The nanobody covered a patch of an FMN oxidoreductase from Bacilli that was made mostly of loops, with helices contributing a few residues. This surface mixed exposed backbone and polar side chains with prolines and other nonpolar groups. All structures and outcomes here were computed, and none rests on a binding measurement.

Target sequence: MSYLQVSKSLTLPCGVTVKNRFVKTALSETMATDQHRSDARYEKLYRQWAMGGAGIVITGNVMVDRAAIAEPGNVVVDDERELPELQRWAQNGTLNQTQLWLQLNHPGRQSPKQFSARPVGPSAVPITGVNHRAFNPPRALTIDEIKELVTKFVRSAVIAQKAGFTGVQLHGAFGYLINQFLSKKPTGGLMNMVVLLRIGCGF

Starting nanobody: EVQLVESGGGLVQAGGSLRLSCVASGIIISDHVMAWYRQPPGNERDWVATILRTRPLYADSVKGRFTVSRDNAKNTLYLQMNSLEPEDTATYYCWDLDSRIWGQGTLVTVSS

Numbering runs sequentially along each chain rather than following an antibody scheme. Every substitution was in the nanobody. Each variant was made from, and compared with, the reference: the best design so far, initially the starting nanobody.

## Variant 1: positions 50 and 55

Two CDR2 residues changed, T to N at position 50 and R to V at position 55. T50 had rested on target P72 and hydrogen-bonded to Q114, while R55 had formed a salt bridge with target D34 and a hydrogen bond to the A32 backbone.

The variant ranked far lower and could not be placed reliably on the target. Valine can make neither of the arginine's polar contacts, a plausible cost, although N50 may have contributed.

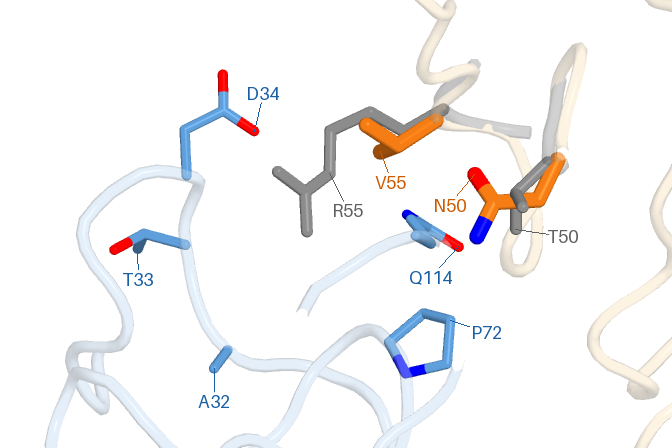
R to V at position 55 and T to N at position 50, overlaid on the reference pose near target A32, D34, P72 and Q114, with old side chains gray, new ones orange and target residues blue. Each close-up shows one of several predicted models, with close polar atoms joined by dashes; the discussion ignores those that don't recur across predictions.

## Variant 2: position 50

The threonine contacting target P72 and Q114 was changed alone, T to S at position 50.

This was a poorer predicted binder, with no dependable pose. Serine keeps the hydroxyl but lacks the methyl group, so in these surroundings the loss of packing on P72 may have mattered.

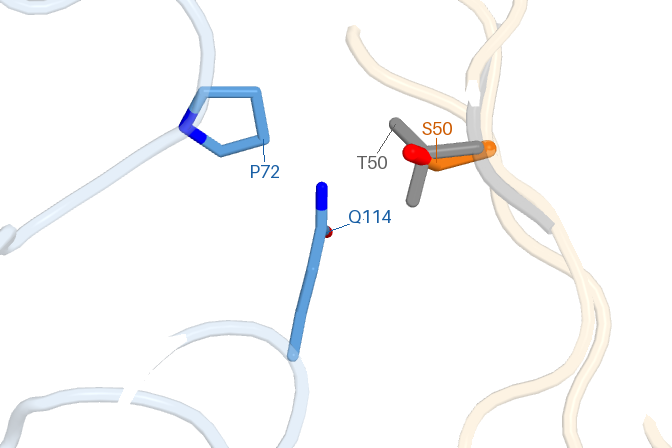
T to S at position 50, overlaid on the reference pose beside target P72 and Q114.

## Variant 3: position 95

In CDR3, W to L at position 95 replaced a ring that had lain against target A134.

The design ranked lower, and its placement was uncertain. Leucine is also hydrophobic, but probably could not cover this helical surface as the broad indole had.

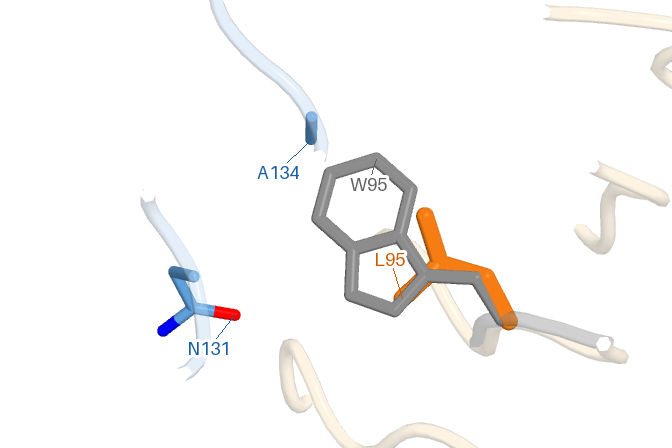
W to L at position 95, overlaid on the reference pose near target N131 and A134.

## Variant 4: positions 52, 97 and 100

This variant combined L to M at position 52, L to A at position 97 and R to A at position 100. L52 had packed against target T30, P72 and G73, and L97 had grazed E71 and P72. R100 had hydrogen-bonded to target Q110 and leaned on N131.

A far poorer predicted binder resulted, without a well-defined pose. The two alanines probably left CDR3 with too little reach, but the substitutions could not be judged separately.

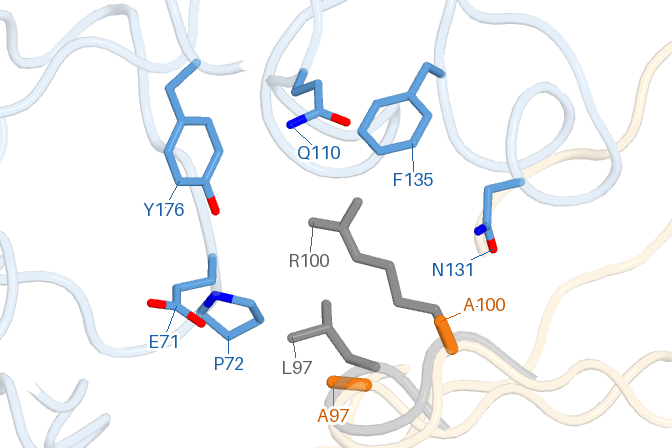
R to A at position 100 and L to A at position 97, overlaid on the reference pose near target E71, P72, Q110 and N131.

## Variant 5: positions 50, 57 and 98

The substitutions were T to S at position 50, L to Q at position 57 and D to F at position 98. T50 had contacted target P72 and Q114, L57 had only brushed D34, P72 and Q114, and D98 had no consistent partner.

The variant ranked far higher and became the reference. S50 and Q57 both hydrogen-bonded to target Q114, whose amide can donate and accept at once, while F98 found no stable contact. Elsewhere, binder Y37 and R53 gained hydrogen bonds to the backbone of target A134 and T30, respectively, and binder W95 reached F135, although two packing contacts were lost. Since S50 alone had ranked lower, the gain probably depended on Q57, F98 or the combination.

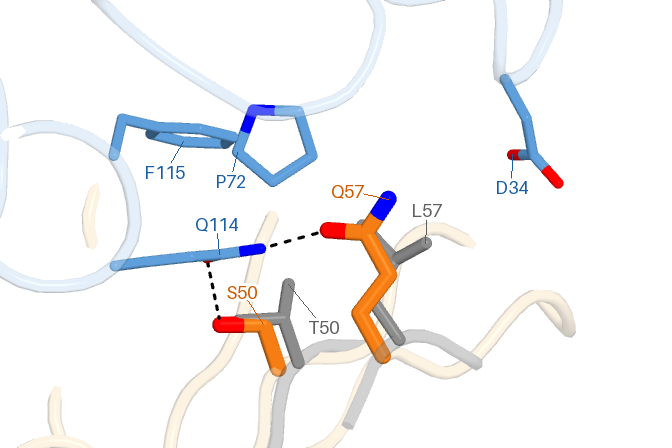
L to Q at position 57 and T to S at position 50, with target D34, P72, Q114 and F115.

## Variant 6: positions 50, 52 and 53

CDR2 received S to D at position 50, L to T at position 52 and R to D at position 53. S50 had bonded to target Q114 and L52 had packed on T30 and P72. R53 had hydrogen-bonded to target T30 and the E29 backbone, despite lying near the positive R41.

The result was a far poorer predicted binder with no reliable placement. Aspartate cannot donate hydrogen bonds as arginine does, and two new carboxylates may have been unwelcome near target E29, D34 and E71.

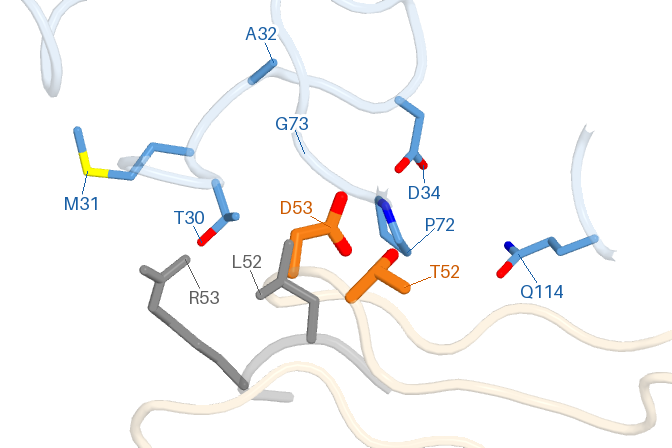
R to D at position 53 and L to T at position 52, overlaid on the reference pose near target T30, M31, D34 and P72.

## Variant 7: positions 53 and 97

R to Q at position 53 accompanied L to R at position 97. The old arginine had bonded to target E29 and T30, and the leucine had packed against E71.

This pair ranked lower. Q53 held no lasting contact, whereas R97 hydrogen-bonded to target Y176 and the A70 backbone. The new bonds apparently did not repay the loss at position 53, though R97 may have carried its own cost.

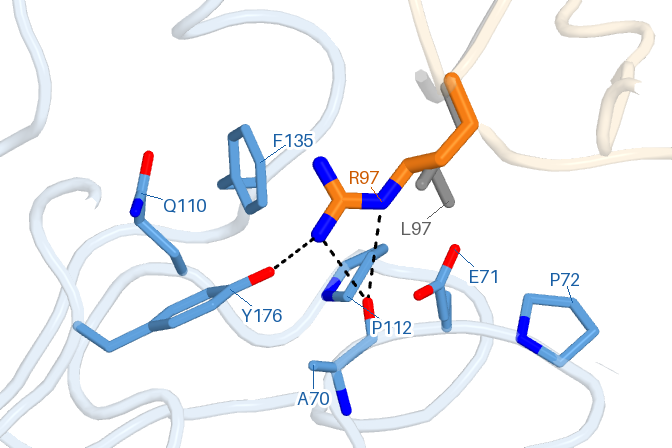
L to R at position 97, with target A70, E71, P72 and Y176.

## Variant 8: positions 50 and 57

Two hydrogen-bond partners of target Q114 were replaced, through S to N at position 50 and Q to I at position 57.

The variant ranked far lower. Both new residues merely skimmed target P72 and Q114, and the bonds from binder Y37 to the A134 backbone and from R53 to the T30 backbone disappeared. Isoleucine has no polar group and asparagine may have had the wrong geometry, suggesting that bonds to Q114 helped seat the wider interface.

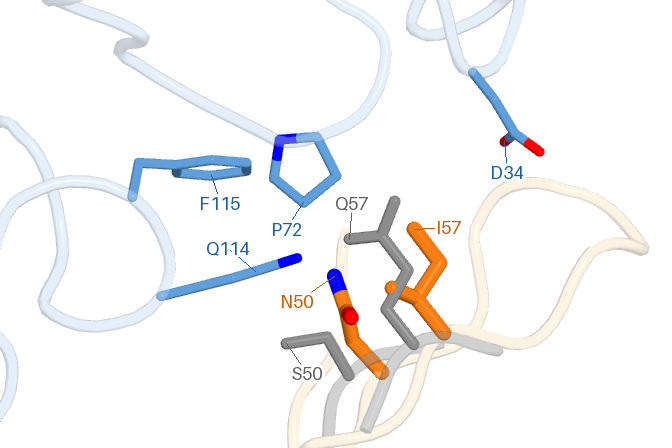
Q to I at position 57 and S to N at position 50, with target D34, P72, Q114 and F115.

## Variant 9: positions 50, 53 and 98

Here S to F at position 50 joined R to L at position 53 and F to K at position 98. S50 had bonded to target Q114 and R53 to E29 and T30, while F98 had no regular partner.

This design was a far poorer predicted binder, and its pose was unresolved. Two hydrogen-bonding side chains had become hydrocarbons, and the bulky F50 may also have crowded Q114.

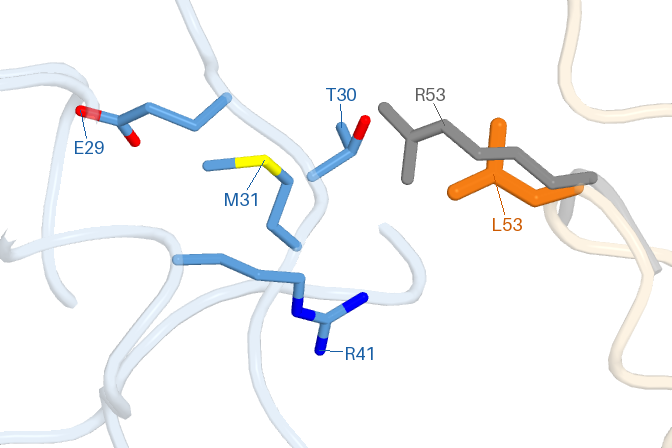
R to L at position 53, with target E29, T30, M31 and R41.

## Variant 10: position 53

A single substitution, R to V at position 53, replaced the arginine that bonded to target E29 and T30.

The variant ranked far lower. V53 made only glancing contact with target T30, and binder Y37 lost its bond to the A134 backbone. New contacts from binder V33, W47 and R55 did not compensate. The hydrogen bonds of R53 therefore seemed to outweigh any repulsion from target R41.

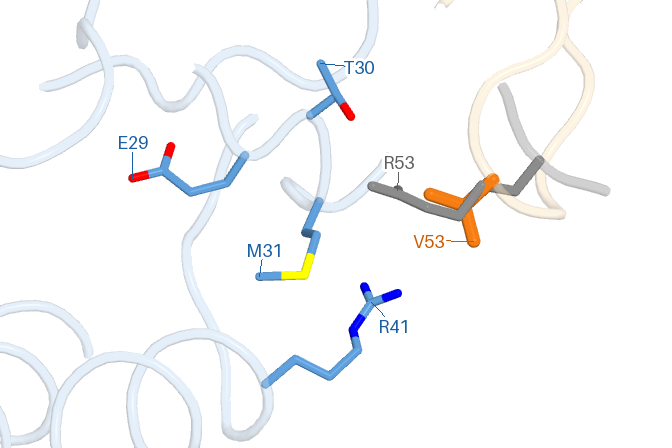
R to V at position 53, with target E29, T30, M31 and R41.

## Variant 11: positions 97 and 100

CDR3 received L to Y at position 97 and R to I at position 100. L97 had packed on target E71, and R100 had contacted N131 and hydrogen-bonded to Q110.

Together they gave a poorer predicted binder. Y97 spread over target E71, P72 and P112 and bonded to Q114. I100 kept the N131 contacts but not the Q110 bond, and binder W95 left target F135. These losses may have outweighed the ring's added contacts, but its own effect was not isolated.

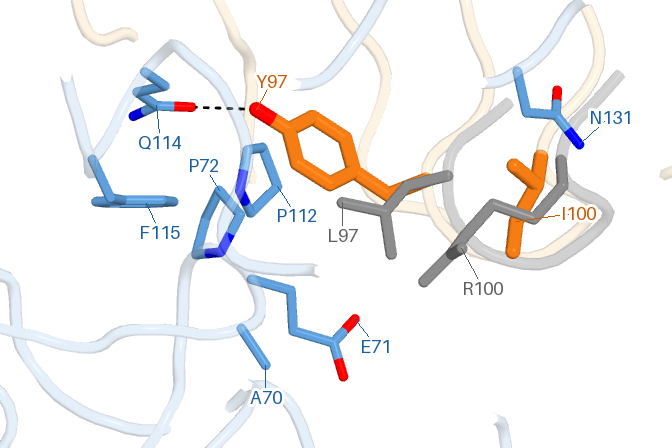
L to Y at position 97 and R to I at position 100, with target E71, P72, P112, Q114 and N131.

## Variant 12: positions 50 and 57

S to T at position 50 and Q to N at position 57 altered two residues that bonded to target Q114.

The ranking was essentially unchanged, and the reference was retained. T50 both bonded to and packed against target Q114, while the shorter N57 hardly reached it. Extra packing at one position may have offset the missing bond at the other.

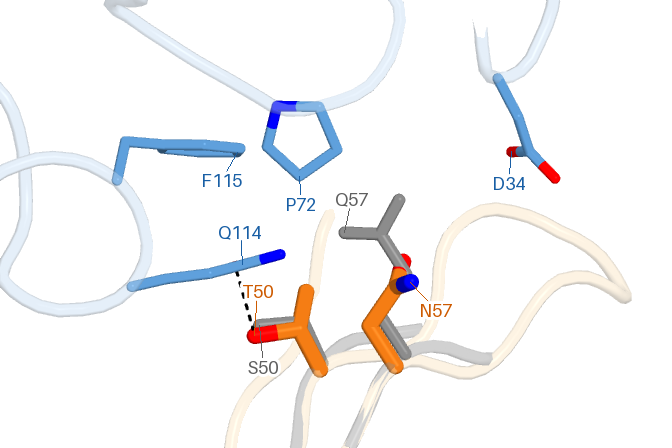
Q to N at position 57 and S to T at position 50, with target D34, P72, Q114 and F115.

## Variant 13: positions 52 and 97

Two leucines changed, L to S at position 52 and L to F at position 97. The first had packed on target T30 and P72, the second on E71.

The variant was a better predicted binder and became the reference. F97 covered target E71, P72 and P112, while S52 touched T30 and P72 only lightly. Binder W47 gained a bond to target Q114 and V33 regained T30, although binder R53 and R55 each lost a bond to the target backbone. Aromatic rings pack well against proline, which may explain the gain, but the smaller S52 could also have helped.

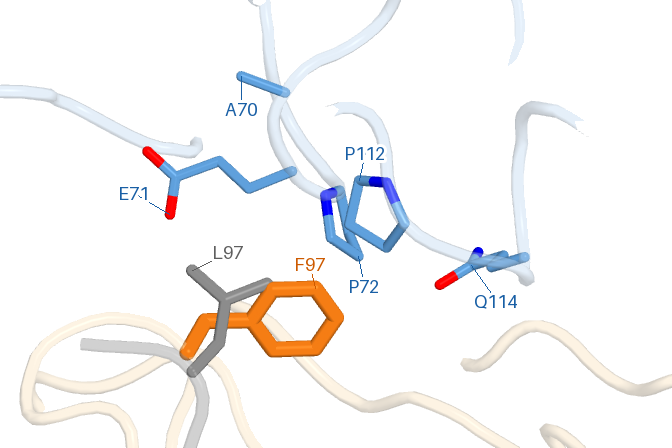
L to F at position 97, with target E71, P72, P112 and Q114.

## Variant 14: position 33

In CDR1, V to A at position 33 shortened a side chain that packed against target T30 and P72.

It ranked higher and was carried forward as the reference. A33 kept both contacts, and binder S52 now packed on target T30. Binder R53 bonded to T30 through its backbone instead of its side chain, and R100 gained a bond to target Y176. Less bulk probably allowed the neighbouring loops to settle closer.

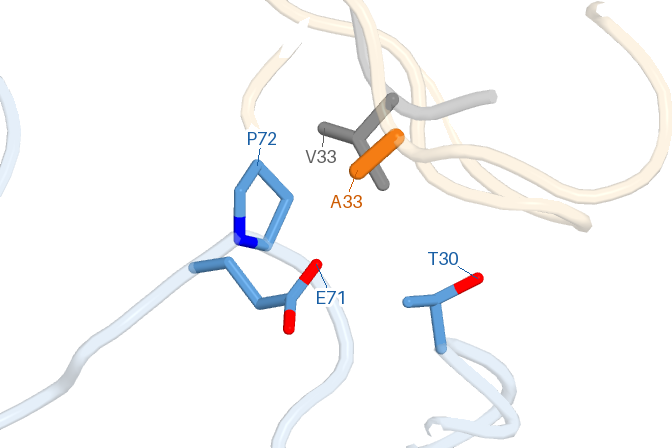
V to A at position 33, with target T30, E71 and P72.

## Variant 15: positions 53, 97 and 98

The substitutions were R to N at position 53, F to L at position 97 and F to D at position 98. R53 had bonded to target E29 and T30 and packed on T30 and M31. F97 had covered target E71, P72 and P112, and F98 had grazed F174.

The combination ranked lower. N53 maintained hydrogen bonds to target E29 and T30 and added one to R41, but L97 packed only on E71, and D98 brought a like charge near that glutamate. Binder R100 also lost its bond to target Y176. Reduced packing and charge repulsion probably outweighed the new polar contacts, including a salt bridge from binder E44 to target K113.

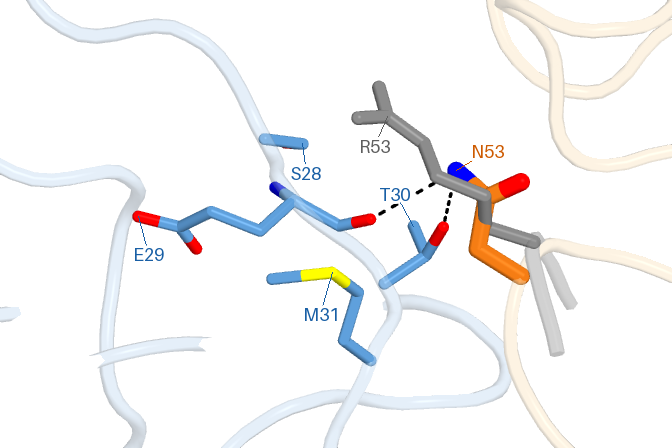
R to N at position 53, with target S28, E29, T30 and M31.

## Variant 16: position 33

A to L at position 33 enlarged the residue resting on target T30 and P72.

A far poorer predicted binder emerged. L33 touched target E71 as well, but binder S52 lost its packing on T30 and P72, and R53 lost its backbone-to-backbone bond with T30. Leucine probably acted as a wedge, consistent with the earlier advantage of alanine over valine.

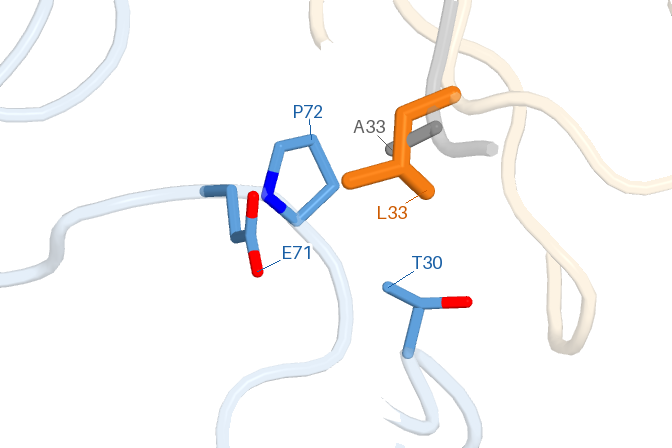
A to L at position 33, with target T30, E71 and P72.

## The final design

Variant 14 was the best overall, carrying A33, S50, S52, Q57, F97 and F98. It was a far better predicted binder than the starting nanobody, with a confidently modelled interface.

Final nanobody: EVQLVESGGGLVQAGGSLRLSCVASGIIISDHAMAWYRQPPGNERDWVASISRTRPQYADSVKGRFTVSRDNAKNTLYLQMNSLEPEDTATYYCWDFFSRIWGQGTLVTVSS

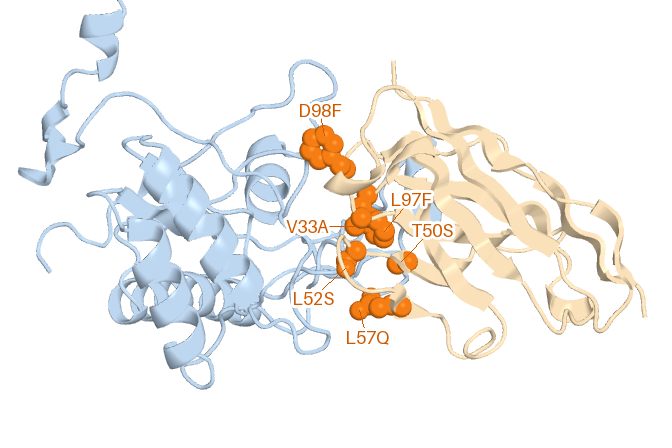
The final complex, with the target pale blue, the binder pale orange and side chains that differ from the start as orange spheres.

## What the target wants

The predictions favored a close fit over target T30 and P72, with alanine at binder position 33 and room for a small serine at 52. They favored arginine at 53 against the target's E29 to M31 loop, and hydrogen-bond partners for target Q114: serine or threonine at 50, supported in the final design by Q57 and W47. In CDR3, the preferred set was tryptophan at 95 over target A134, phenylalanine at 97 across P72 and P112, and arginine at 100 reaching Q110 and Y176. Binder Y37, R45 and W102 completed the contact around target K113 and V130 to A134, but were never varied.

The clearest things to avoid, each seen in a single substitution, were bulk at binder position 33, a short nonpolar residue at 53 and leucine in place of the ring at 95. With less certainty, the predictions also disfavored side chains larger than threonine at 50, negative charge near target E71, and removal of the arginines at binder positions 55 and 100.